# Side-chain replacements in a minibinder against a bacterial ParB/Spo0J HTH domain-containing protein

Target sequence: MANFIRLLELPLEIQEAVASGEIPYTQARTLLALDTPRAQLKLFKKIVRDKLTVRDTEEKVGGKKQTVKVGKDPNLAAREDELRTALGTKVEIKKRANGGQIIIEYYSDEELDGLIERLS

Starting minibinder sequence: SPARRRLAGFDPGRARRSFERYIGELEEAARRYRSRRIRRVAELARRVLEKSSEEAGVYLVILERIARRGEYRKAAKAMENVYAMLEREAQ

Folding the sequences together gives this model.
Amino acid sequence: MANFIRLLELPLEIQEAVASGEIPYTQARTLLALDTPRAQLKLFKKIVRDKLTVRDTEEKVGGKKQTVKVGKDPNLAAREDELRTALGTKVEIKKRANGGQIIIEYYSDEELDGLIERLS
Amino acid sequence: SPARRRLAGFDPGRARRSFERYIGELEEAARRYRSRRIRRVAELARRVLEKSSEEAGVYLVILERIARRGEYRKAAKAMENVYAMLEREAQ
């Protein structure tokens, strides 16, 4: 018999989704690797919306380490260049299986404040 | 670092006793209100209880919580799913 006690550590919405069969226990268990209930609920809603598999979910929980390190797509490189020019700082776009990340490096609080102003 | 908290308060025996008591409440309500929906939930809940071990008591807590909110269709679906899970674990 699998140990289901850890299910109680998840937000109630997720606990009920497992009980109702909306997601399997093994998929819900992977959400325990996330540090906060907000992160757990965010990924949970994505799983339901996008019908992610257990394998997809495991990749996303561990995917902070899985950047695609293939030869750079020329369109992606052009977009990075556009952002670097517009923002005046180092920008990297990390493509993922479902969407991606734009990573902007800043080197002072003043620079961060300026970035926030430009983007708001 | 924040102190880790255990689920030290979870008691499978208490979960089972609470669930069984609640089944009795459902059976009485089904008879009193002549409700097919409540009777179905009570029937499913009893099957889950009889199939469950103490280790599955966490599911009894969740199922009782759903049913006590009056969400009987959701409760029935969840009970059917939990019953199927328990059958697969027994194989």

The site on the target, a bacterial ParB/Spo0J HTH domain-containing protein, was a largely helical surface near the N-terminus. Phe4, Ile5, Leu7 and Leu8 formed a hydrophobic patch, next to the polar Gln15 and Glu16 and a stretch from Val18 to Ser20. The 91-residue binder met this surface mainly through helices 3 and 4, assisted by loop residues.

All structures were predicted, and every binding outcome was computed from those models rather than measured. Each variant was built on, and compared with, the best sequence up to that point, called the working design.

## 1. R65Q/R69Y

Computed binding went down sharply with R65Q/R69Y. The binder's Arg65 had rested against target Leu12 and hydrogen-bonded to Gln15, while its Arg69 had formed a salt bridge with Glu16. Glutamine has a shorter reach and tyrosine has no positive charge, which may explain why the variant could not be placed reliably on the target.

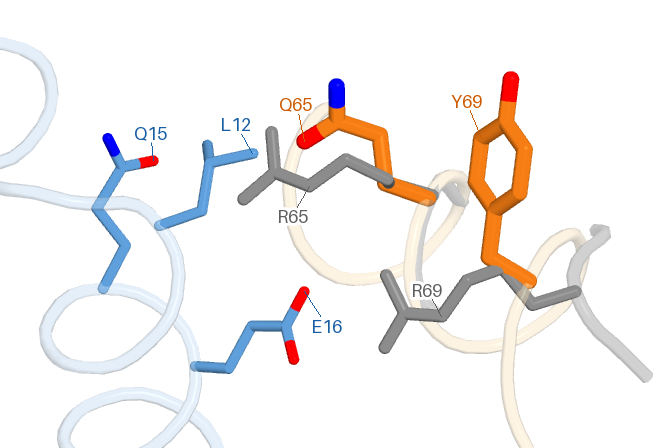
R65Q/R69Y overlaid on the earlier pose near target Leu12, Gln15 and Glu16, with old side chains gray, new ones orange and target residues blue. Here and below, any dashes link polar atoms that lie close in one sampled model; the description keeps to bonds found in a majority of the models.

## 2. E25D/A56L

E25D/A56L outperformed the starting sequence in silico and became the working design. In a binder loop, Ala56 had made no persistent contact, whereas the longer Leu56 reached target Phe4. Position 25, in helix 1, engaged the target with neither side chain. Added hydrophobic cover for the aromatic ring was the likelier source of the gain, although the replacements were not tested separately.

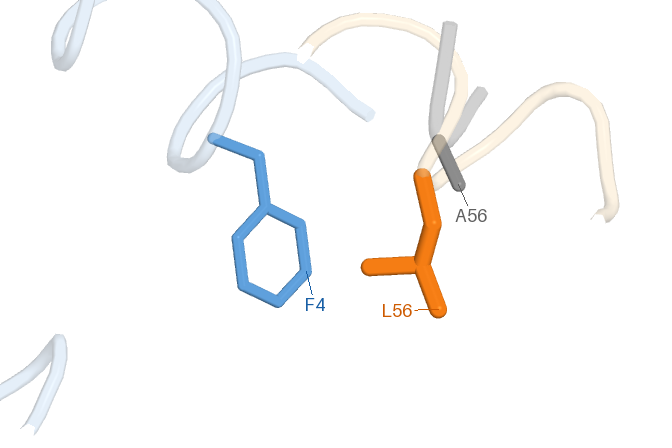
A56L beside target Phe4.

## 3. Y59F/A78L

The modelled interface deteriorated greatly with Y59F/A78L. Binder Phe59 kept the tyrosine's contacts with target Phe4 and Leu7 but lost Val18, while Leu78 lay against target Ala19 and Ser20 as the alanine had. The pose shifted: binder Ile62 exchanged target Glu16 for Leu8, and binder Asn81 lost both its hydrogen bond to the Val18 backbone and its contact with Ala19. The bulkier leucine may have wedged helix 4 away from a closely fitting surface.

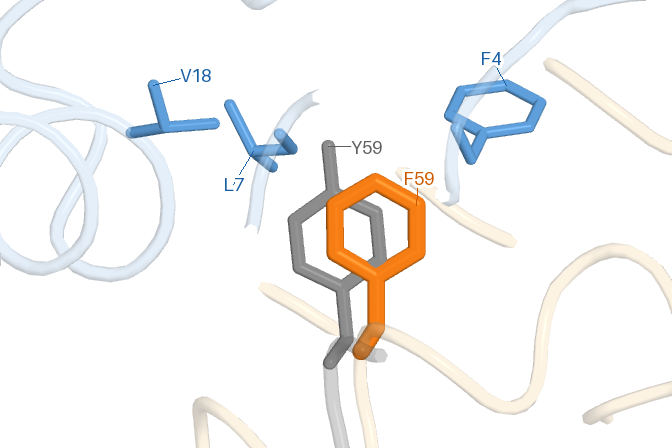
Y59F near target Phe4, Leu7 and Val18, with the old binder overlaid on the new pose.

## 4. S52M/Y72F/E89R

S52M/Y72F/E89R was predicted to strengthen binding, and all three replacements were carried forward. Binder Glu89 had no consistent target contact in the working design, and Arg89 only grazed target Phe4. Arginine can lie favorably against an aromatic ring, but so marginal a contact did not clearly explain the gain. Positions 52 and 72 remained out of contact.

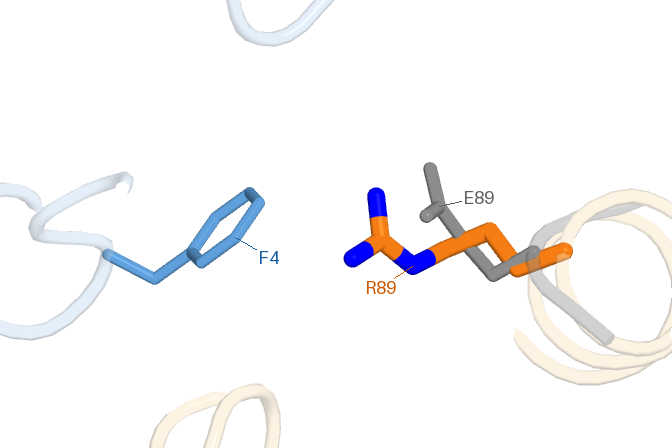
E89R near target Phe4, with the old binder overlaid on the new pose.

## 5. R6M/R65I/R89D

R6M/R65I/R89D underperformed by a wide margin in silico. Isoleucine at binder position 65 could not supply the arginine's hydrogen bond to target Gln15, and aspartate at 89 was a short, charged substitute for the side chain that had brushed target Phe4. Binder Arg6 had made no regular contact. No dependable complex emerged, so the individual effects were unresolved.

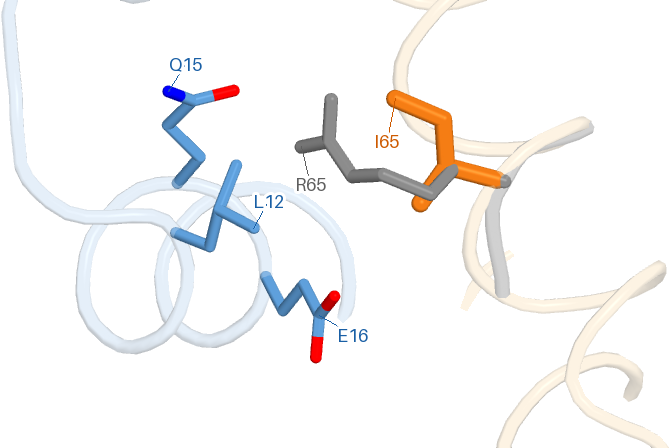
R65I overlaid on the earlier pose near target Leu12, Gln15 and Glu16.

## 6. I62V/L63Q

With I62V/L63Q, computed binding fell steeply. Binder Ile62 had fitted against target Gln15 and Glu16, and its neighbor Leu63 had lightly touched Ala19. Valine removed one carbon and glutamine introduced a polar group, together reducing the nonpolar surface of helix 3. That loss may have been why the binding orientation became uncertain.

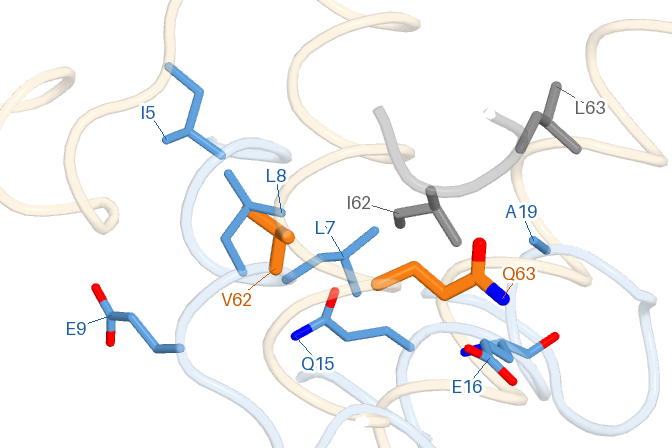
I62V/L63Q overlaid on the earlier pose near target Ile5, Leu7, Leu8, Glu9, Gln15, Glu16 and Ala19.

## 7. R6K/I62T/R89I

A large weakening of binding was predicted for R6K/I62T/R89I, which had no well-defined pose. Threonine kept the branching of binder Ile62 but offered less hydrocarbon to the aliphatic parts of target Gln15 and Glu16. It was the most plausible cause, since binder Arg6 had lacked a lasting contact and Arg89 had only skimmed target Phe4.

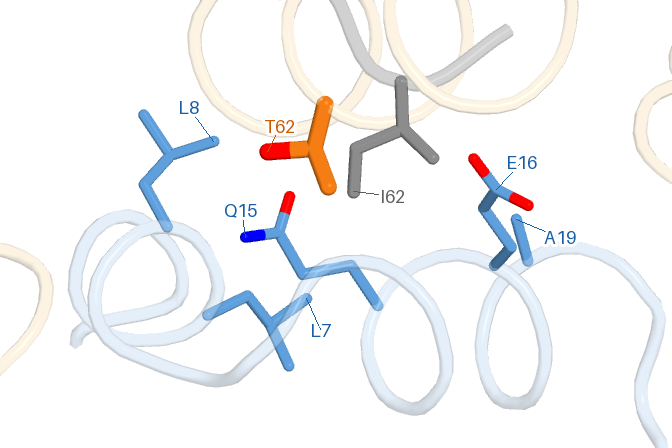
I62T overlaid on the earlier pose near target Leu7, Leu8, Gln15, Glu16 and Ala19.

## 8. L56W/I62M

L56W/I62M made the modelled interface much poorer. Binder Trp56 retained target Phe4 and also reached Tyr25, while Met62 kept Gln15 but lost Glu16. The binder moved, bringing its Val61 and Arg65 against target Leu8, the latter with a hydrogen bond to the backbone. Meanwhile binder Glu55 left target Phe4, and binder Tyr59 left Leu7 and Ala19. Both replacements were hydrophobic, which suggested that shape mattered as well as polarity.

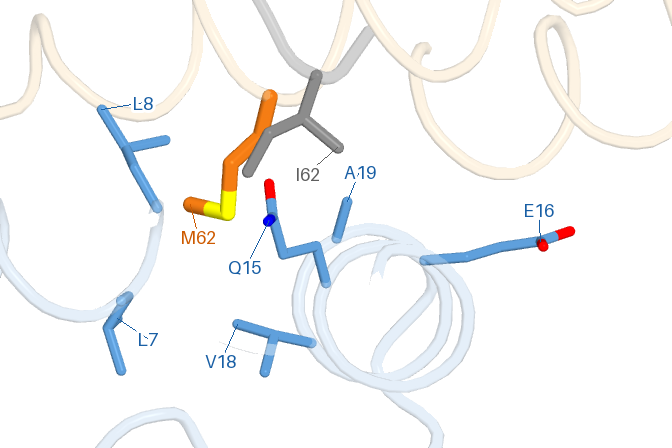
I62M among target Leu7, Leu8, Gln15, Glu16, Val18 and Ala19.

## 9. E55R/L63I

E55R/L63I fell far behind the working design in silico and yielded no trustworthy complex. Binder Glu55 had lain against target Phe4, and Leu63 had been just within reach of target Ala19. Reversing the loop residue's charge or moving the branch point in the helix residue could have disturbed the fit, but these modest contacts did not account for the size of the loss.

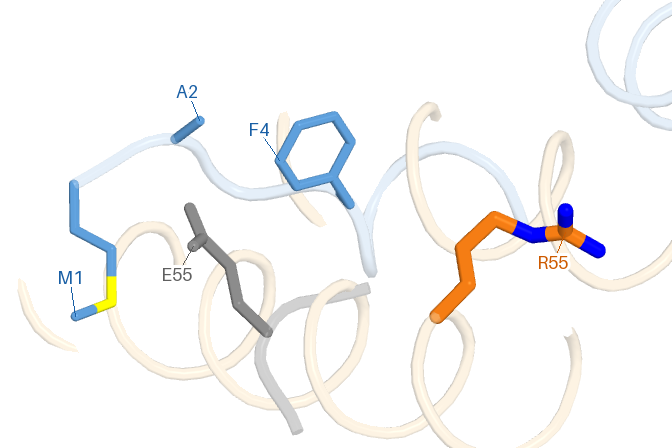
E55R overlaid on the earlier pose near target Met1, Ala2 and Phe4.

## 10. K77N/N81Y

Computed binding went down with K77N/N81Y, though less drastically. Binder Tyr81 kept contact with target Ala19 and Ser20 and extended to Gly21, but lacked the asparagine's hydrogen bond to the Ala19 backbone. Asn77 gave up the lysine's faint contact with target Ser20, and binder Ile62 gained contact with target Ala19 as binder Ala78 lost it. The ring's extra surface apparently did not make up for these losses.

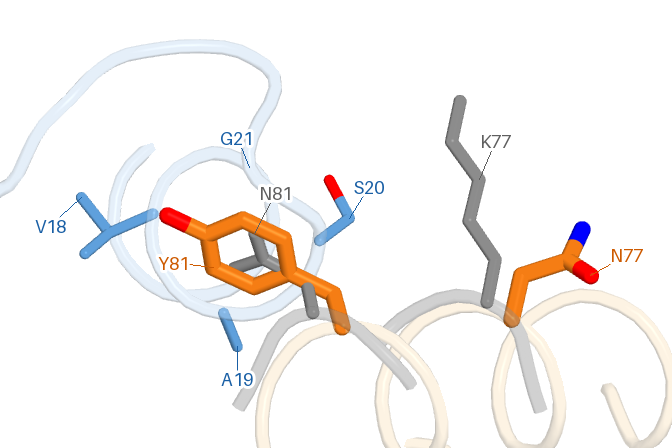
N81Y and K77N near target Val18, Ala19, Ser20 and Gly21.

## 11. I62Q/A67L/A78S

The modelled interface deteriorated severely under I62Q/A67L/A78S, and the binder's position was left in doubt. Polar side chains replaced binder Ile62, which had met target Gln15 and Glu16, and binder Ala78, which had met Ala19 and Ser20. Burying such groups is costly unless they find hydrogen-bond partners. Binder Ala67 had not engaged the target, so any effect of leucine there was probably indirect.

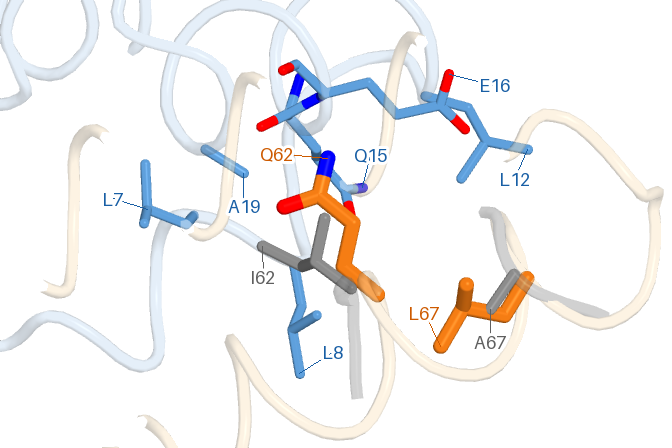
I62Q and A67L overlaid on the earlier pose near target Leu7, Leu8, Leu12, Gln15, Glu16 and Ala19.

## 12. L56F/N81L

L56F/N81L was predicted to weaken binding greatly. Leucine approximates the size of binder Asn81, but without an amide it could not hydrogen-bond to the backbone of target Ala19. Phe56 put a rigid ring where the binder's leucine had fitted against target Phe4. Either change could have contributed, and no pose was reliable enough to distinguish them.

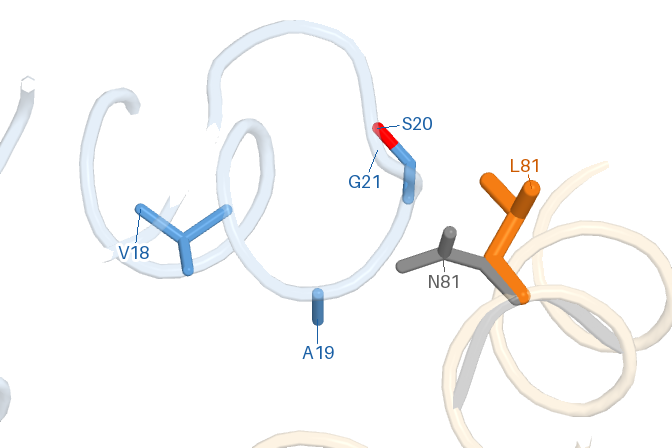
N81L overlaid on the earlier pose near target Val18, Ala19, Ser20 and Gly21.

## 13. A42L/Y59F

Computed binding went up with A42L/Y59F, which became the working design. Binder Phe59 kept the tyrosine's contacts with target Leu7, Val18 and Ala19 and added Phe4. Removing the hydroxyl plausibly suited these nonpolar surroundings, although Leu42, in helix 2 and out of contact, may have helped through the fold. The result also pointed to A78L as the liability in variant 3, albeit in a different background.

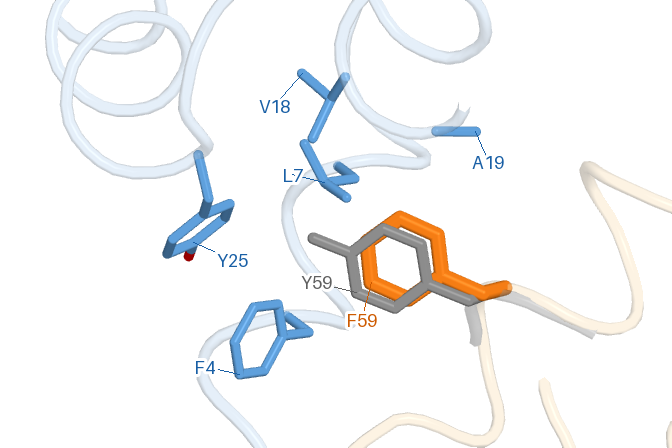
Y59F among target Phe4, Leu7, Val18, Ala19 and Tyr25.

## 14. E55F/L56M/F59I

E55F/L56M/F59I badly underperformed in silico and could not be positioned with confidence. All three binder residues had touched target Phe4, with Glu55 also meeting Met1 and Phe59 spanning Leu7, Val18 and Ala19. Isoleucine may have been too compact to bridge that surface as a ring did, though the two loop replacements could have shared responsibility.

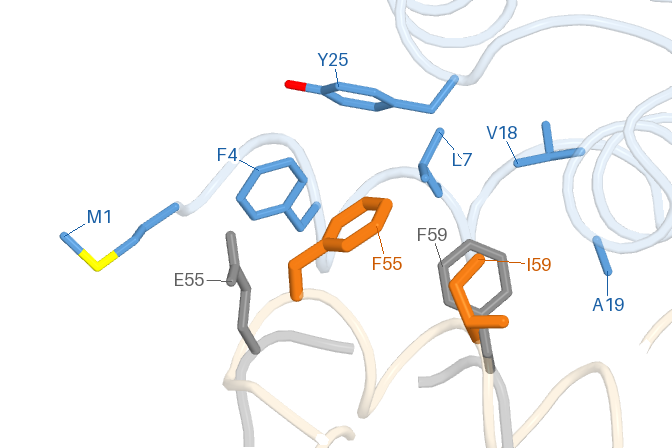
F59I and E55F overlaid on the earlier pose near target Met1, Phe4, Leu7, Val18, Ala19 and Tyr25.

## 15. V58T/R65I

For V58T/R65I, computed binding dropped a long way. Binder Thr58 still met target Phe4 and Leu8 but lost Ile5, and brought a hydroxyl to the hydrophobic patch. Binder Ile65 preserved the contact with target Leu12 without the hydrogen bond to Gln15, and binder Ile62 lost target Glu16. The losses suggested that valine's nonpolar surface, arginine's polar tip, or both were important.

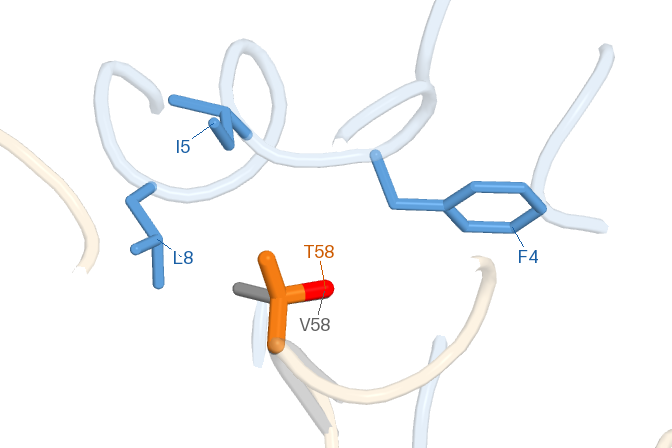
V58T near target Phe4, Ile5 and Leu8, with the old binder overlaid on the new pose.

## 16. E55A/I66L/N81A

E55A/I66L/N81A brought a major deterioration of the modelled interface, leaving no settled pose. Alanine removed the binder's Asn81 amide, which had hydrogen-bonded to the backbone of target Val18 and Ala19. The other replacements shortened binder Glu55, previously against target Met1 and Phe4, and reshaped binder Ile66, previously against Glu16. The loss was consistent with a need for the amide, without isolating it.

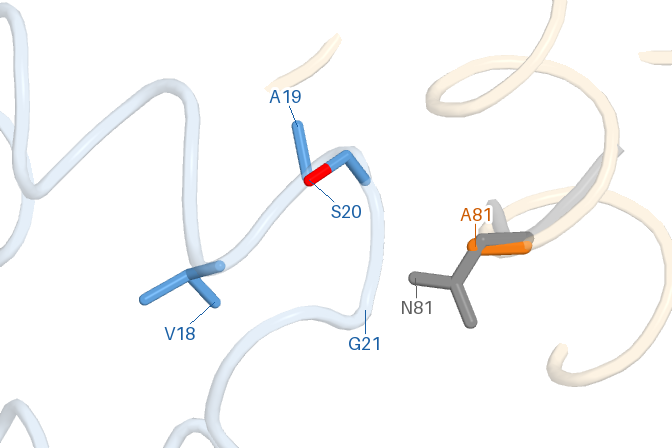
N81A overlaid on the earlier pose near target Val18, Ala19, Ser20 and Gly21.

## 17. E54R/L56M

E54R/L56M left computed binding essentially unchanged and was not adopted. Binder Met56 covered target Phe4 as leucine had, while Arg54 lost only the glutamate's glancing contact with target Met1. A flexible aliphatic side chain thus seemed acceptable at 56, making L56M an unlikely sole cause of the loss in variant 14.

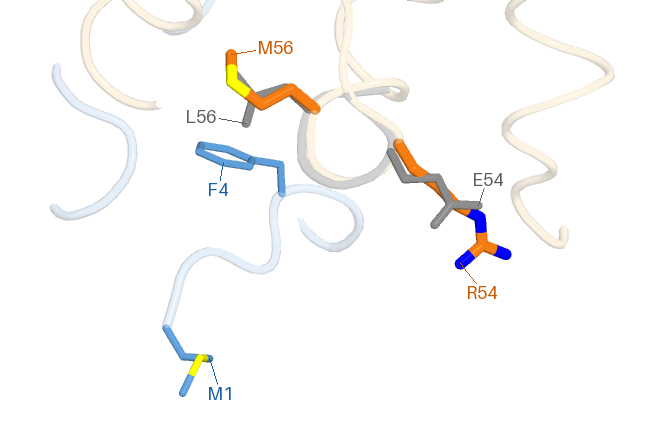
L56M and E54R near target Met1 and Phe4.

## 18. A78V/M85V

The prediction for A78V/M85V was much weaker binding, with no credible placement on the target. Valine added branched bulk where binder Ala78 had sat close to target Ala19 and Ser20, and shortened binder Met85, which had reached target Phe4. Crowding at one position and a gap at the other were both plausible, as was valine's low helical propensity.

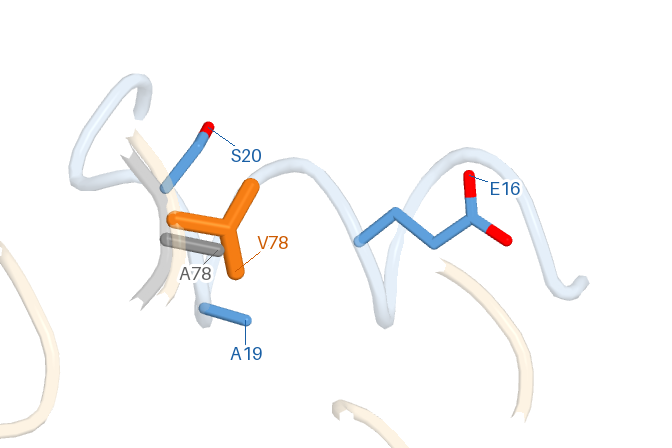
A78V overlaid on the earlier pose near target Glu16, Ala19 and Ser20.

## The final design and the preferences of the site

The best design overall was variant 13, which carried E25D/A42L/S52M/A56L/Y59F/Y72F/E89R. It far outperformed the starting sequence in silico, and its interface was predicted with confidence.

Final sequence: SPARRRLAGFDPGRARRSFERYIGDLEEAARRYRSRRIRRVLELARRVLEKMSEELGVFLVILERIARRGEFRKAAKAMENVYAMLERRAQ

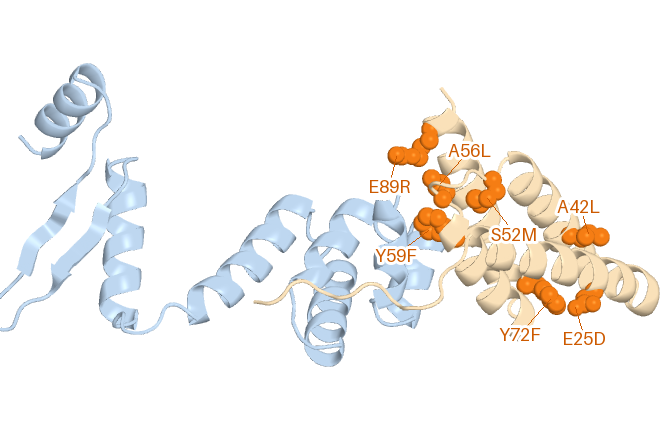
The final complex, with the target pale blue, the binder pale orange and side chains that differ from the start shown as orange spheres.

The predictions favored close, mostly nonpolar cover for the target's hydrophobic patch. On the binder this meant valine at 58, leucine or methionine at 56, and an aromatic ring at 59, with phenylalanine in the best design. Binder Glu55, Met85 and Arg89 completed the surroundings of target Phe4, while binder Leu7 and Phe10 lay against target Leu8.

At the polar part of the site, the models favored keeping binder Ile62 and Ile66 against target Glu16, Arg65 as a hydrogen-bond donor to target Gln15, and the positively charged Arg69 and Lys74 as salt-bridge partners for Glu16. Along target Val18 to Ser20, they favored a small alanine at binder position 78 and an asparagine at 81 that could bond to the backbone.

Because replacements were always tested in groups, the cautions remained inferences. The predictions argued against enlarging binder Ala78, making positions 58, 62 or 78 polar, reshaping Ile62, placing a bulky ring at 56, and giving up the hydrogen-bonding groups of Arg65 or Asn81.